# Side-chain replacements in a nanobody against a peptidyl-prolyl isomerase

The target was a eukaryotic peptidyl-prolyl cis-trans isomerase: MSQVRASHLLIKHRGSRRPASRLSDNITRSKEEAIEILLGLRAKIVAGEARFEDLSVQYSDCSSGSRGGDLGPFGRGMMQKPFEDATYALQVGELSGVVDTDSGVHVILRTA

The starting nanobody, numbered sequentially along its chain, was: EVQLVESGGGLVQAGGSLRLSCVASGIDSDVDDMAWYRQPPGNERDWVATIYKRKINYADSVKGRFTVSRDNAKNTLYLQMNSLEPEDTATYYCWDIEEFIWGQGTLVTVSS

Co-folded model of the target and the binder:
Amino acid sequence: MSQVRASHLLIKHRGSRRPASRLSDNITRSKEEAIEILLGLRAKIVAGEARFEDLSVQYSDCSSGSRGGDLGPFGRGMMQKPFEDATYALQVGELSGVVDTDSGVHVILRTA
Amino acid sequence: EVQLVESGGGLVQAGGSLRLSCVASGIDSDVDDMAWYRQPPGNERDWVATIYKRKINYADSVKGRFTVSRDNAKNTLYLQMNSLEPEDTATYYCWDIEEFIWGQGTLVTVSS
């Protein structure tokens, strides 16, 4: 009923629950380095210098990155709590700050 | 890359039982944080049960009838479904909470 739709860009680090992805078999960067990378990508999106979807294809450590980061619709209870709370706090079209979960660090774009 | 494959679905009479399996592959580490969802025909996906940080929670509609277990040696999540009712008819999916990955689903049909 209160479903949202969002895309995300995930940068994993060595402390991530599973420090491997479609982009790397072994992710060794620190959390601090992952945040720095993510903030750099976010700045490009905000400045209009790159599209969220294109950066997700290139950089996201989530399998959804191959789909521009799209996770489709979801409701409460489905996602990790920090991810859920951050998404529900966004307006449609709004881009989050850095969101930290056991998966890694994310920027979230609410699309519905 | 992590892939999830559900199996064990089928046609069963009301009051019967089924055990579903979700086999995870492409993993260098254990897959610990998982959920079961179901999608009744023509409806949205409904949460069924979650193992998260070794705690198991169930939706009220299945509590006492369904049991989640996991065999880490086989990277397999199970859903034991007892006392099945026609409203349990759905495609059942496992969901990897931390990798944001769905399986392809296994159909359960409960006849009157």

All structures and changes in binding described here were computed, not measured.

## D28F and D96E

In the starting binder, Asp28 of CDR1 had no stable partner, while Asp96 of CDR3 formed a salt bridge with target Arg18. The variant was predicted to be an improved binder and became the template for further replacements.

Phe28 lay against target Arg18 and Ala20, with a backbone hydrogen bond to Arg18, and Glu96 kept the bridge. Binder Asp30 and Asp33 also gained bridges to target Arg17, and Asp30 to Arg18. Better coverage of this basic loop probably helped, though the two replacements were not tested separately here.

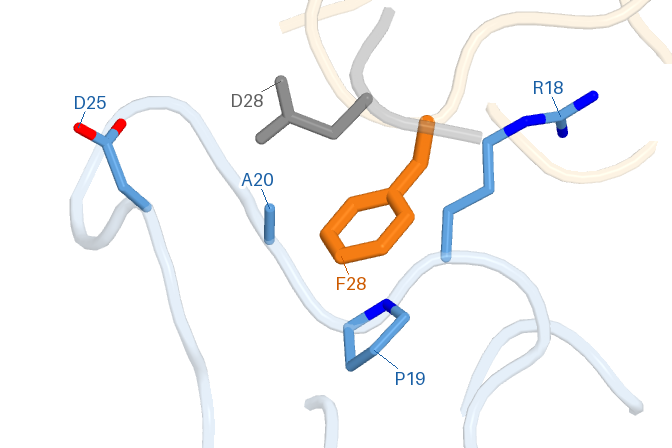
D28F beside target Arg18 and Ala20, with the old side chain gray, the new one orange and target residues blue. These views use one predicted model apiece and draw its polar contacts as dashes; some don't hold up in repeat predictions, and the text doesn't count them.

## F100I

Phe100 of CDR3 occupied a pocket lined by target His8, Cys62, Leu71, Met79, Phe83 and His106. With isoleucine, the modelled complex was far less tight than the template's. Ile100 reached only Leu71 and Met79, suggesting that a small branched side chain could not fill the ring's space.

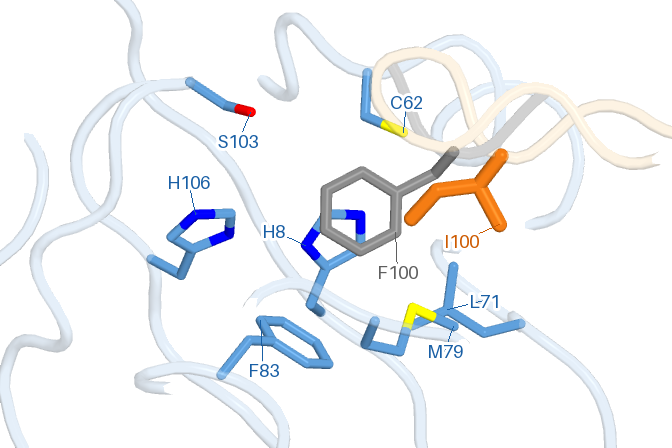
F100I among target His8, Leu71, Met79, Phe83 and His106.

## E99Y

Binder Glu99 paired with target Lys12 and rested against Arg18. With E99Y, predicted association deteriorated sharply. No reliable pose emerged, so losing the charge pair is only a plausible explanation.

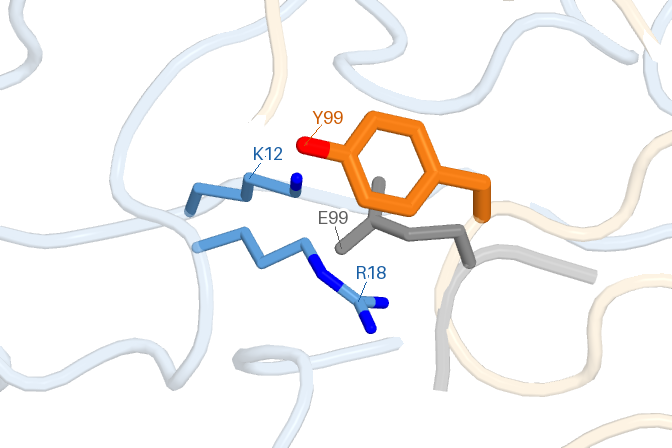
E99Y with target Lys12 and Arg18.

## M34L, Y52W and E96D

Met34 of CDR1 made no lasting target contact, Tyr52 of CDR2 grazed target Gln80 and Asp102, and Glu96 bridged to target Arg18. Computed binding went steeply downward.

Leu34 stayed out of contact, Trp52 leaned on target Asp102, and Asp96 kept its bridge. Nearby contacts shifted, with some gains, but binder Phe28 lost its packing against Arg18 and Asp30 its bridge to Arg17. CDR1 may have been disturbed, although no single replacement could be blamed.

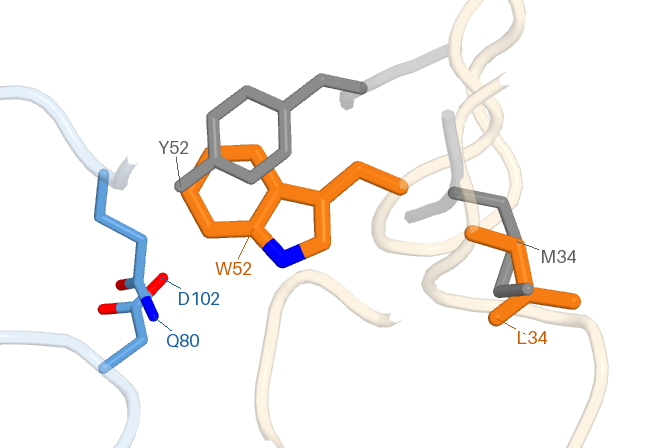
Y52W and M34L, shown with target Gln80 and Asp102.

## I27S, D32G and D33E

In CDR1, Ile27 brushed target Ala20 and Asp25, while Asp32 and Asp33 both paired with target Arg17. Predicted binding after these replacements was much weaker.

Ser27, Gly32 and Glu33 made only glancing contacts. Both bridges disappeared, as did those from binder Asp30 to target Arg18 and binder Lys53 to target Asp102. Dismantling this charge network was the likely cost.

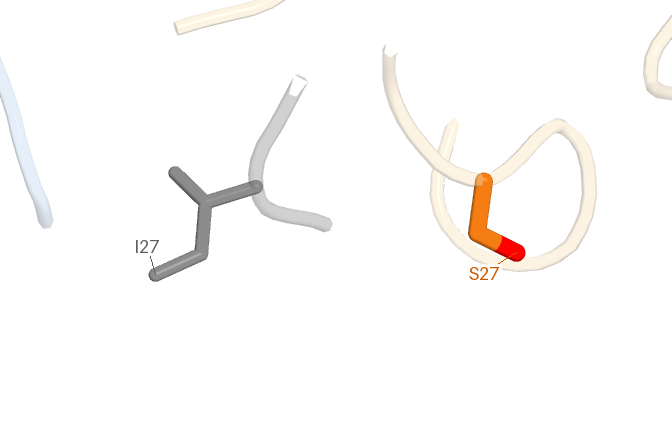
I27S, with the old binder laid onto the new pose and no target residue near enough to draw.

## D30S and E96K

Binder Asp30 bridged target Arg17 and Arg18, and binder Glu96 also engaged Arg18. The variant behaved as a severely compromised binder in the prediction.

Ser30 hardly reached Arg18, and Lys96 put a positive charge beside it. Binder Glu98 and Glu99 lost their bridges too. New hydrogen bonds elsewhere apparently could not offset the poorer charge match.

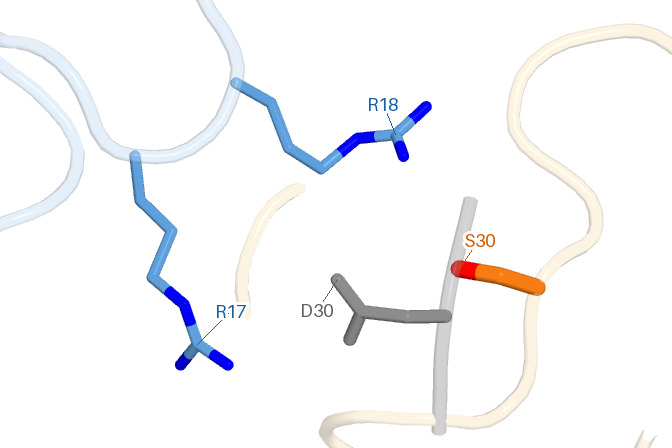
D30S next to target Arg17 and Arg18.

## F28W

The template's Phe28 lay on target Arg18 and Ala20. The tryptophan variant was predicted to bind less tightly. Trp28 kept that packing but lost the backbone hydrogen bond to Arg18, perhaps because the larger ring displaced the main chain.

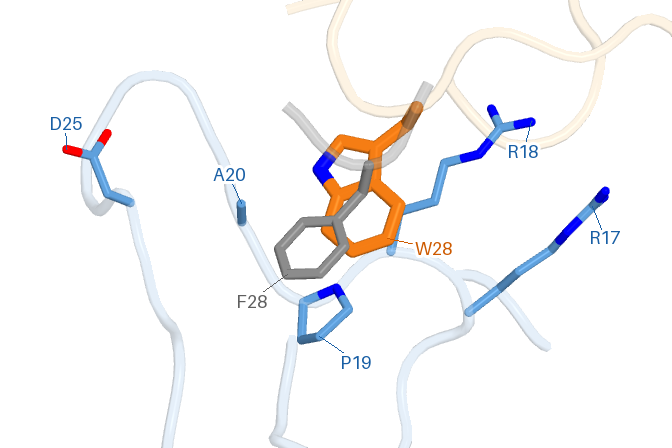
F28W against the target loop containing Arg18, Pro19 and Ala20.

## F28Y, K53H and I101N

Binder Phe28 sat on the target's arginine loop, Lys53 of CDR2 paired with target Asp102, and Ile101 of CDR3 skimmed target Ser63. With all three replaced, modelled association deteriorated badly. The pose was too uncertain to interpret, though a mostly neutral histidine would be a poor substitute for lysine in a salt bridge.

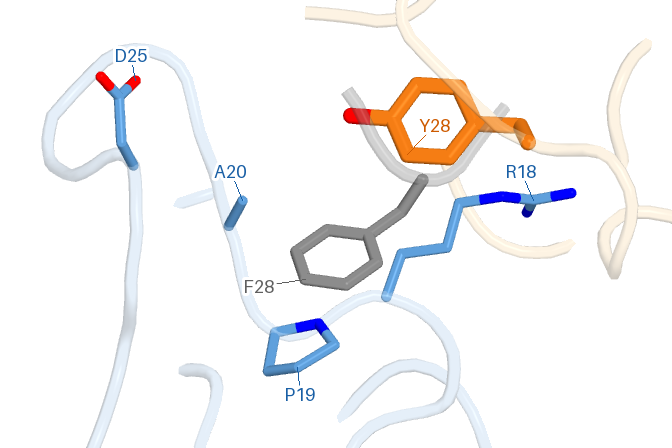
F28Y near target Arg18 and Ala20, with the variant laid onto the template's pose.

## Y52V

Binder Tyr52 made only marginal contact with target Gln80 and Asp102. Predicted binding fell steeply with valine, which found no steady partner. Such light contacts do not explain so large a loss; the ring may have supported neighbouring binder loops.

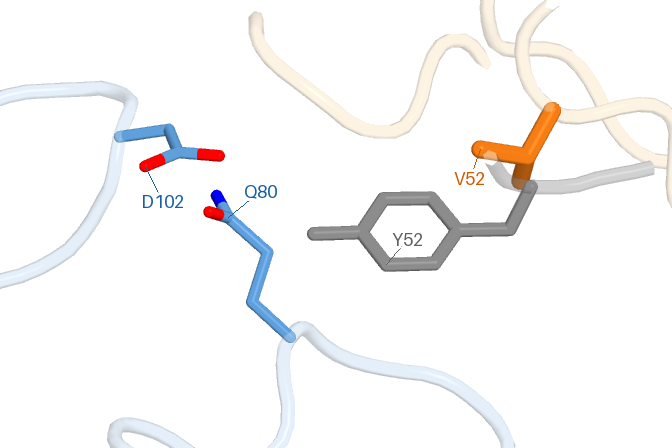
Y52V facing target Gln80 and Asp102.

## D33N and E99R

Binder Asp33 and Glu99 formed salt bridges with target Arg17 and Lys12, respectively. Computed binding afterwards was far weaker, and the variant could not be placed reliably. Neutralizing one acid and reversing the other probably suited this basic surface poorly.

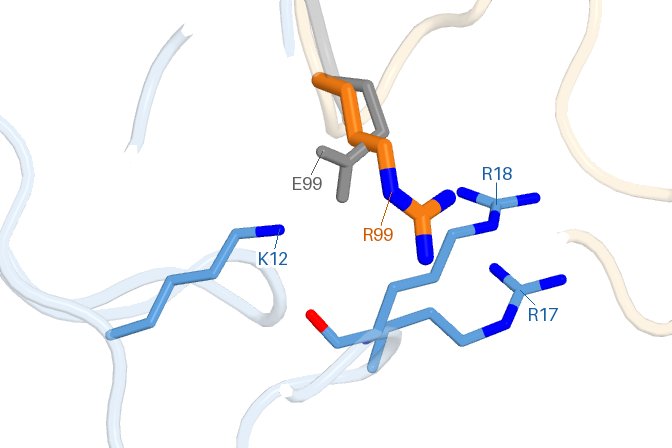
E99R near target Lys12, Arg17 and Arg18, with the variant superimposed on the template's pose.

## F28Y and F100Y

Binder Phe28 covered target Arg18 and Ala20, while Phe100 filled the pocket. The double tyrosine variant was predicted to be a much poorer binder.

Tyr28 merely grazed target Ser21. Tyr100 stayed in the pocket and hydrogen-bonded to target Ser103 but lost Phe83, while binder Asp30 and Glu98 lost their bridges. Either added hydroxyl could have upset the fit.

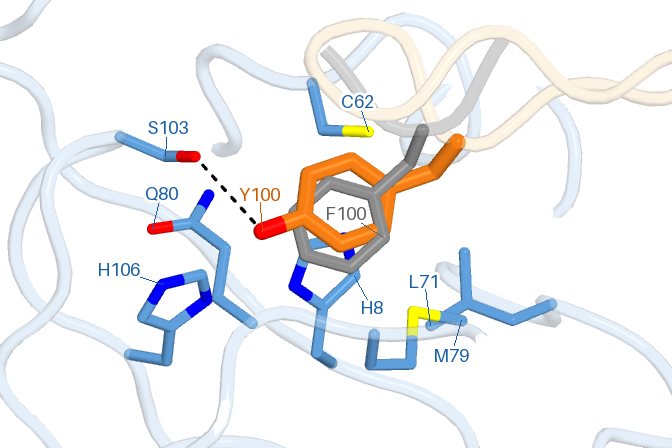
F100Y among target His8, Met79, Ser103 and His106.

## F100L

Binder Phe100 contacted both aliphatic and aromatic walls of the pocket. The leucine complex was modelled as far less tight. Leu100 retained target His8, Leu71 and Met79 but missed Cys62, Phe83 and His106. As with isoleucine, hydrophobicity without a broad, flat ring seemed insufficient.

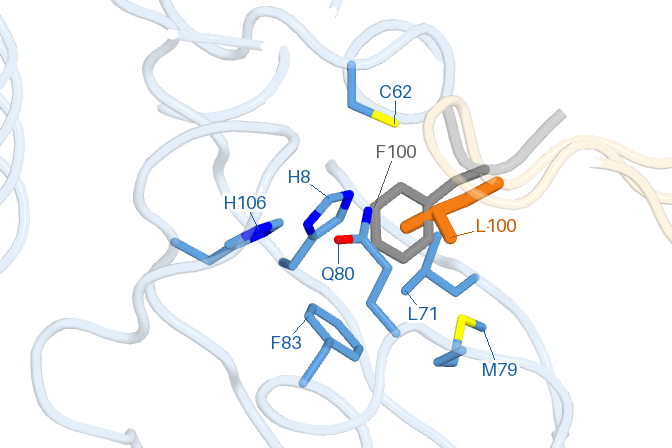
F100L surrounded by target His8, Leu71, Met79 and Phe83.

## D30S, D32E and F100V

Binder Asp30 paired with target Arg17 and Arg18, Asp32 paired with Arg17, and Phe100 occupied the pocket. With these replacements, predicted association worsened greatly.

Ser30 offered a hydrogen bond to Arg18, Glu32 preserved its bridge, and Val100 touched only target Leu71 and Met79. An underfilled pocket would match the earlier single replacements, though the lost acid may have contributed.

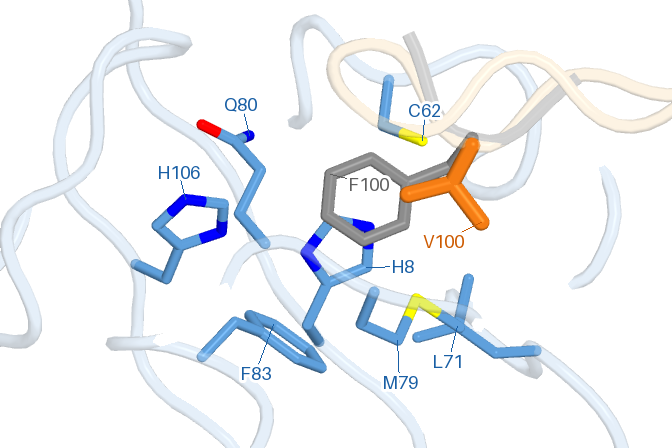
F100V with target Leu71, Met79, Phe83 and His106.

## F28R, E98D and E99D

Binder Phe28 rested on target Arg18 and Ala20, while Glu98 and Glu99 of CDR3 bridged to target Arg17 and Lys12, respectively. Computed binding dropped sharply, leaving no dependable pose. Arg28 may have been repelled by the basic loop, or the shorter acids may have lacked reach.

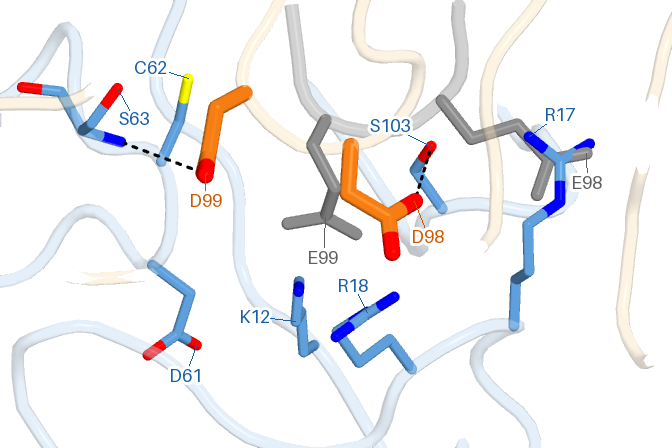
E98D and E99D with target Lys12, Arg17, Arg18 and Ser103.

## Y52W, K55T and E98I

In CDR2, Tyr52 lightly touched target Gln80 and Asp102, and Lys55 had no steady partner. Binder Glu98 bridged to target Arg17 but also sat near the target's acidic Asp102. Predicted binding was stronger, and this variant became the template.

Trp52 packed against Gln80, while Thr55 stayed out of contact. Ile98 lay against target Arg17 and Ser103, preserving a backbone hydrogen bond to Ser103. Relief of repulsion and added packing were both plausible, but their shares were unresolved.

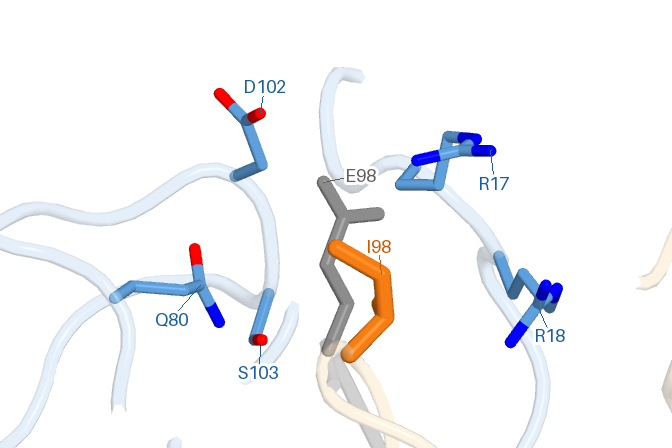
E98I beside target Arg17, Asp102 and Ser103.

## E96D

Glu96 in the new template paired with target Arg18. Restoring aspartate gave an improved binder in the prediction, and it was carried forward.

Asp96 made the same bridge, so the contacts did not explain the gain; a shorter side chain may cost less to order. This replacement had earlier accompanied a large loss alongside M34L and Y52W, showing how little a combination says about each member.

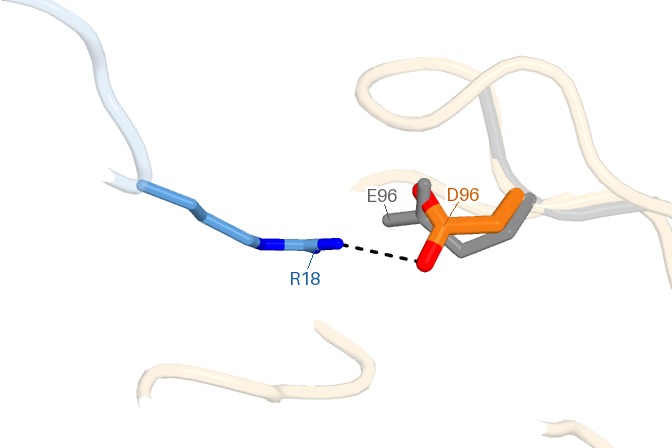
E96D opposite target Arg18.

## I97F and I101R

In CDR3, Ile97 made a backbone hydrogen bond to target Gln80, and Ile101 just reached target Ser63. The variant complex was predicted to be less tight than the template's.

Phe97 kept that bond and added packing with target Met78 and Met79, while Arg101 hydrogen-bonded to Ser63. These gains left the loss unexplained, though loop strain or desolvation might have outweighed them.

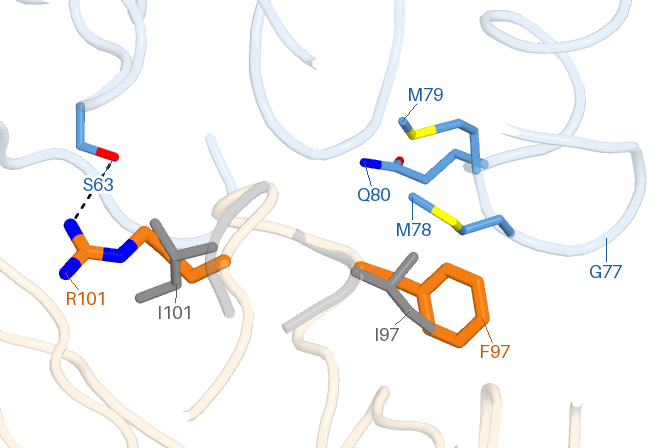
I97F and I101R with target Ser63, Met78, Met79 and Gln80.

## F28H

In this template, Phe28 lay across target Arg18, Pro19 and Ala20. With histidine, predicted association seemed to hold, and the template kept phenylalanine. His28 covered the same residues, and binder Ile27 gained contact with Ala20, suggesting that another compact ring could serve here.

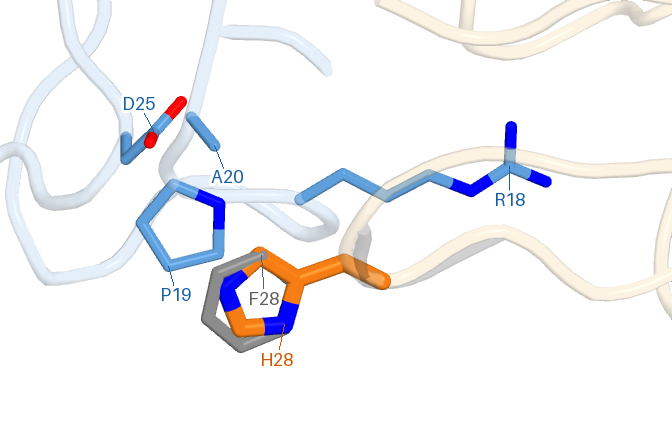
F28H over target Arg18, Pro19 and Ala20.

## F28I and I98E

Binder Phe28 spanned target Arg18 to Ala20, and Ile98 contacted target Arg17, Arg18 and Ser103. Computed binding turned sharply downward.

Ile28 retained only Arg18. Glu98 added a hydrogen bond to Ser103 but again approached target Asp102, without regaining its Arg17 bridge, and binder Trp52 lost its packing with Gln80. Reduced packing and renewed repulsion may both have contributed.

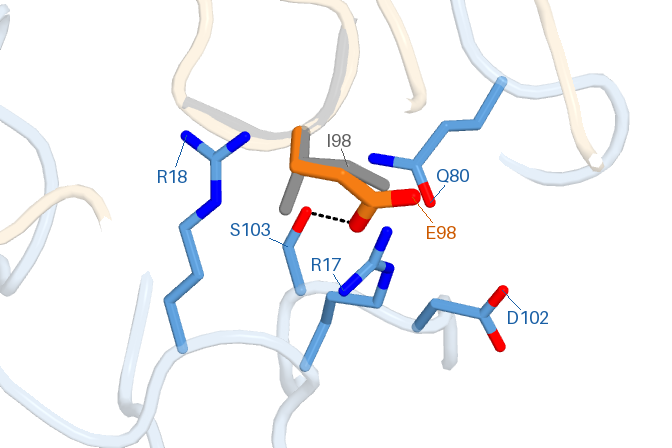
I98E near target Arg17, Asp102 and Ser103.

## The final design: D28F, Y52W, K55T and E98I

The best design was the template obtained after E96D alone, which returned that position to its starting residue. It was predicted to bind far better than the starting nanobody.

Its sequence was: EVQLVESGGGLVQAGGSLRLSCVASGIFSDVDDMAWYRQPPGNERDWVATIWKRTINYADSVKGRFTVSRDNAKNTLYLQMNSLEPEDTATYYCWDIIEFIWGQGTLVTVSS

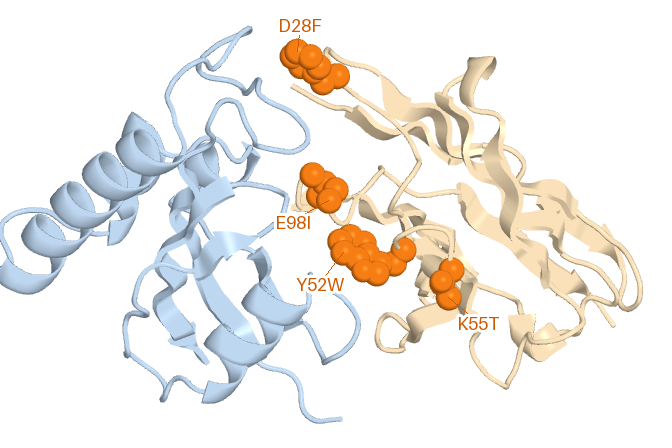
The final complex, with the target pale blue, the binder pale orange and side chains that differ from the start as orange spheres.

## What the predictions favored

The clearest preference was for phenylalanine at binder position 100, filling the pocket around target Leu71, Met79 and Phe83. Binder Tyr37, Trp95 and Trp102 covered nearby target Met78, but were never varied.

The target's basic patch favored binder acids: Asp30, Asp32 and Asp33 around target Arg17, Asp30 and Asp96 at Arg18, and Glu99 at Lys12. Near target Asp102, the best binder instead offered Lys53 and a nonpolar Ile98, though neither position was tested alone. A compact ring, phenylalanine or histidine, suited binder position 28, and a large aromatic suited position 52.

The predictions argued against aliphatic residues at 100, valine at 52, tryptophan at 28, and removing or reversing the acids of that charge network. Extra contacts alone, as at positions 97 and 101, did not ensure better predicted binding.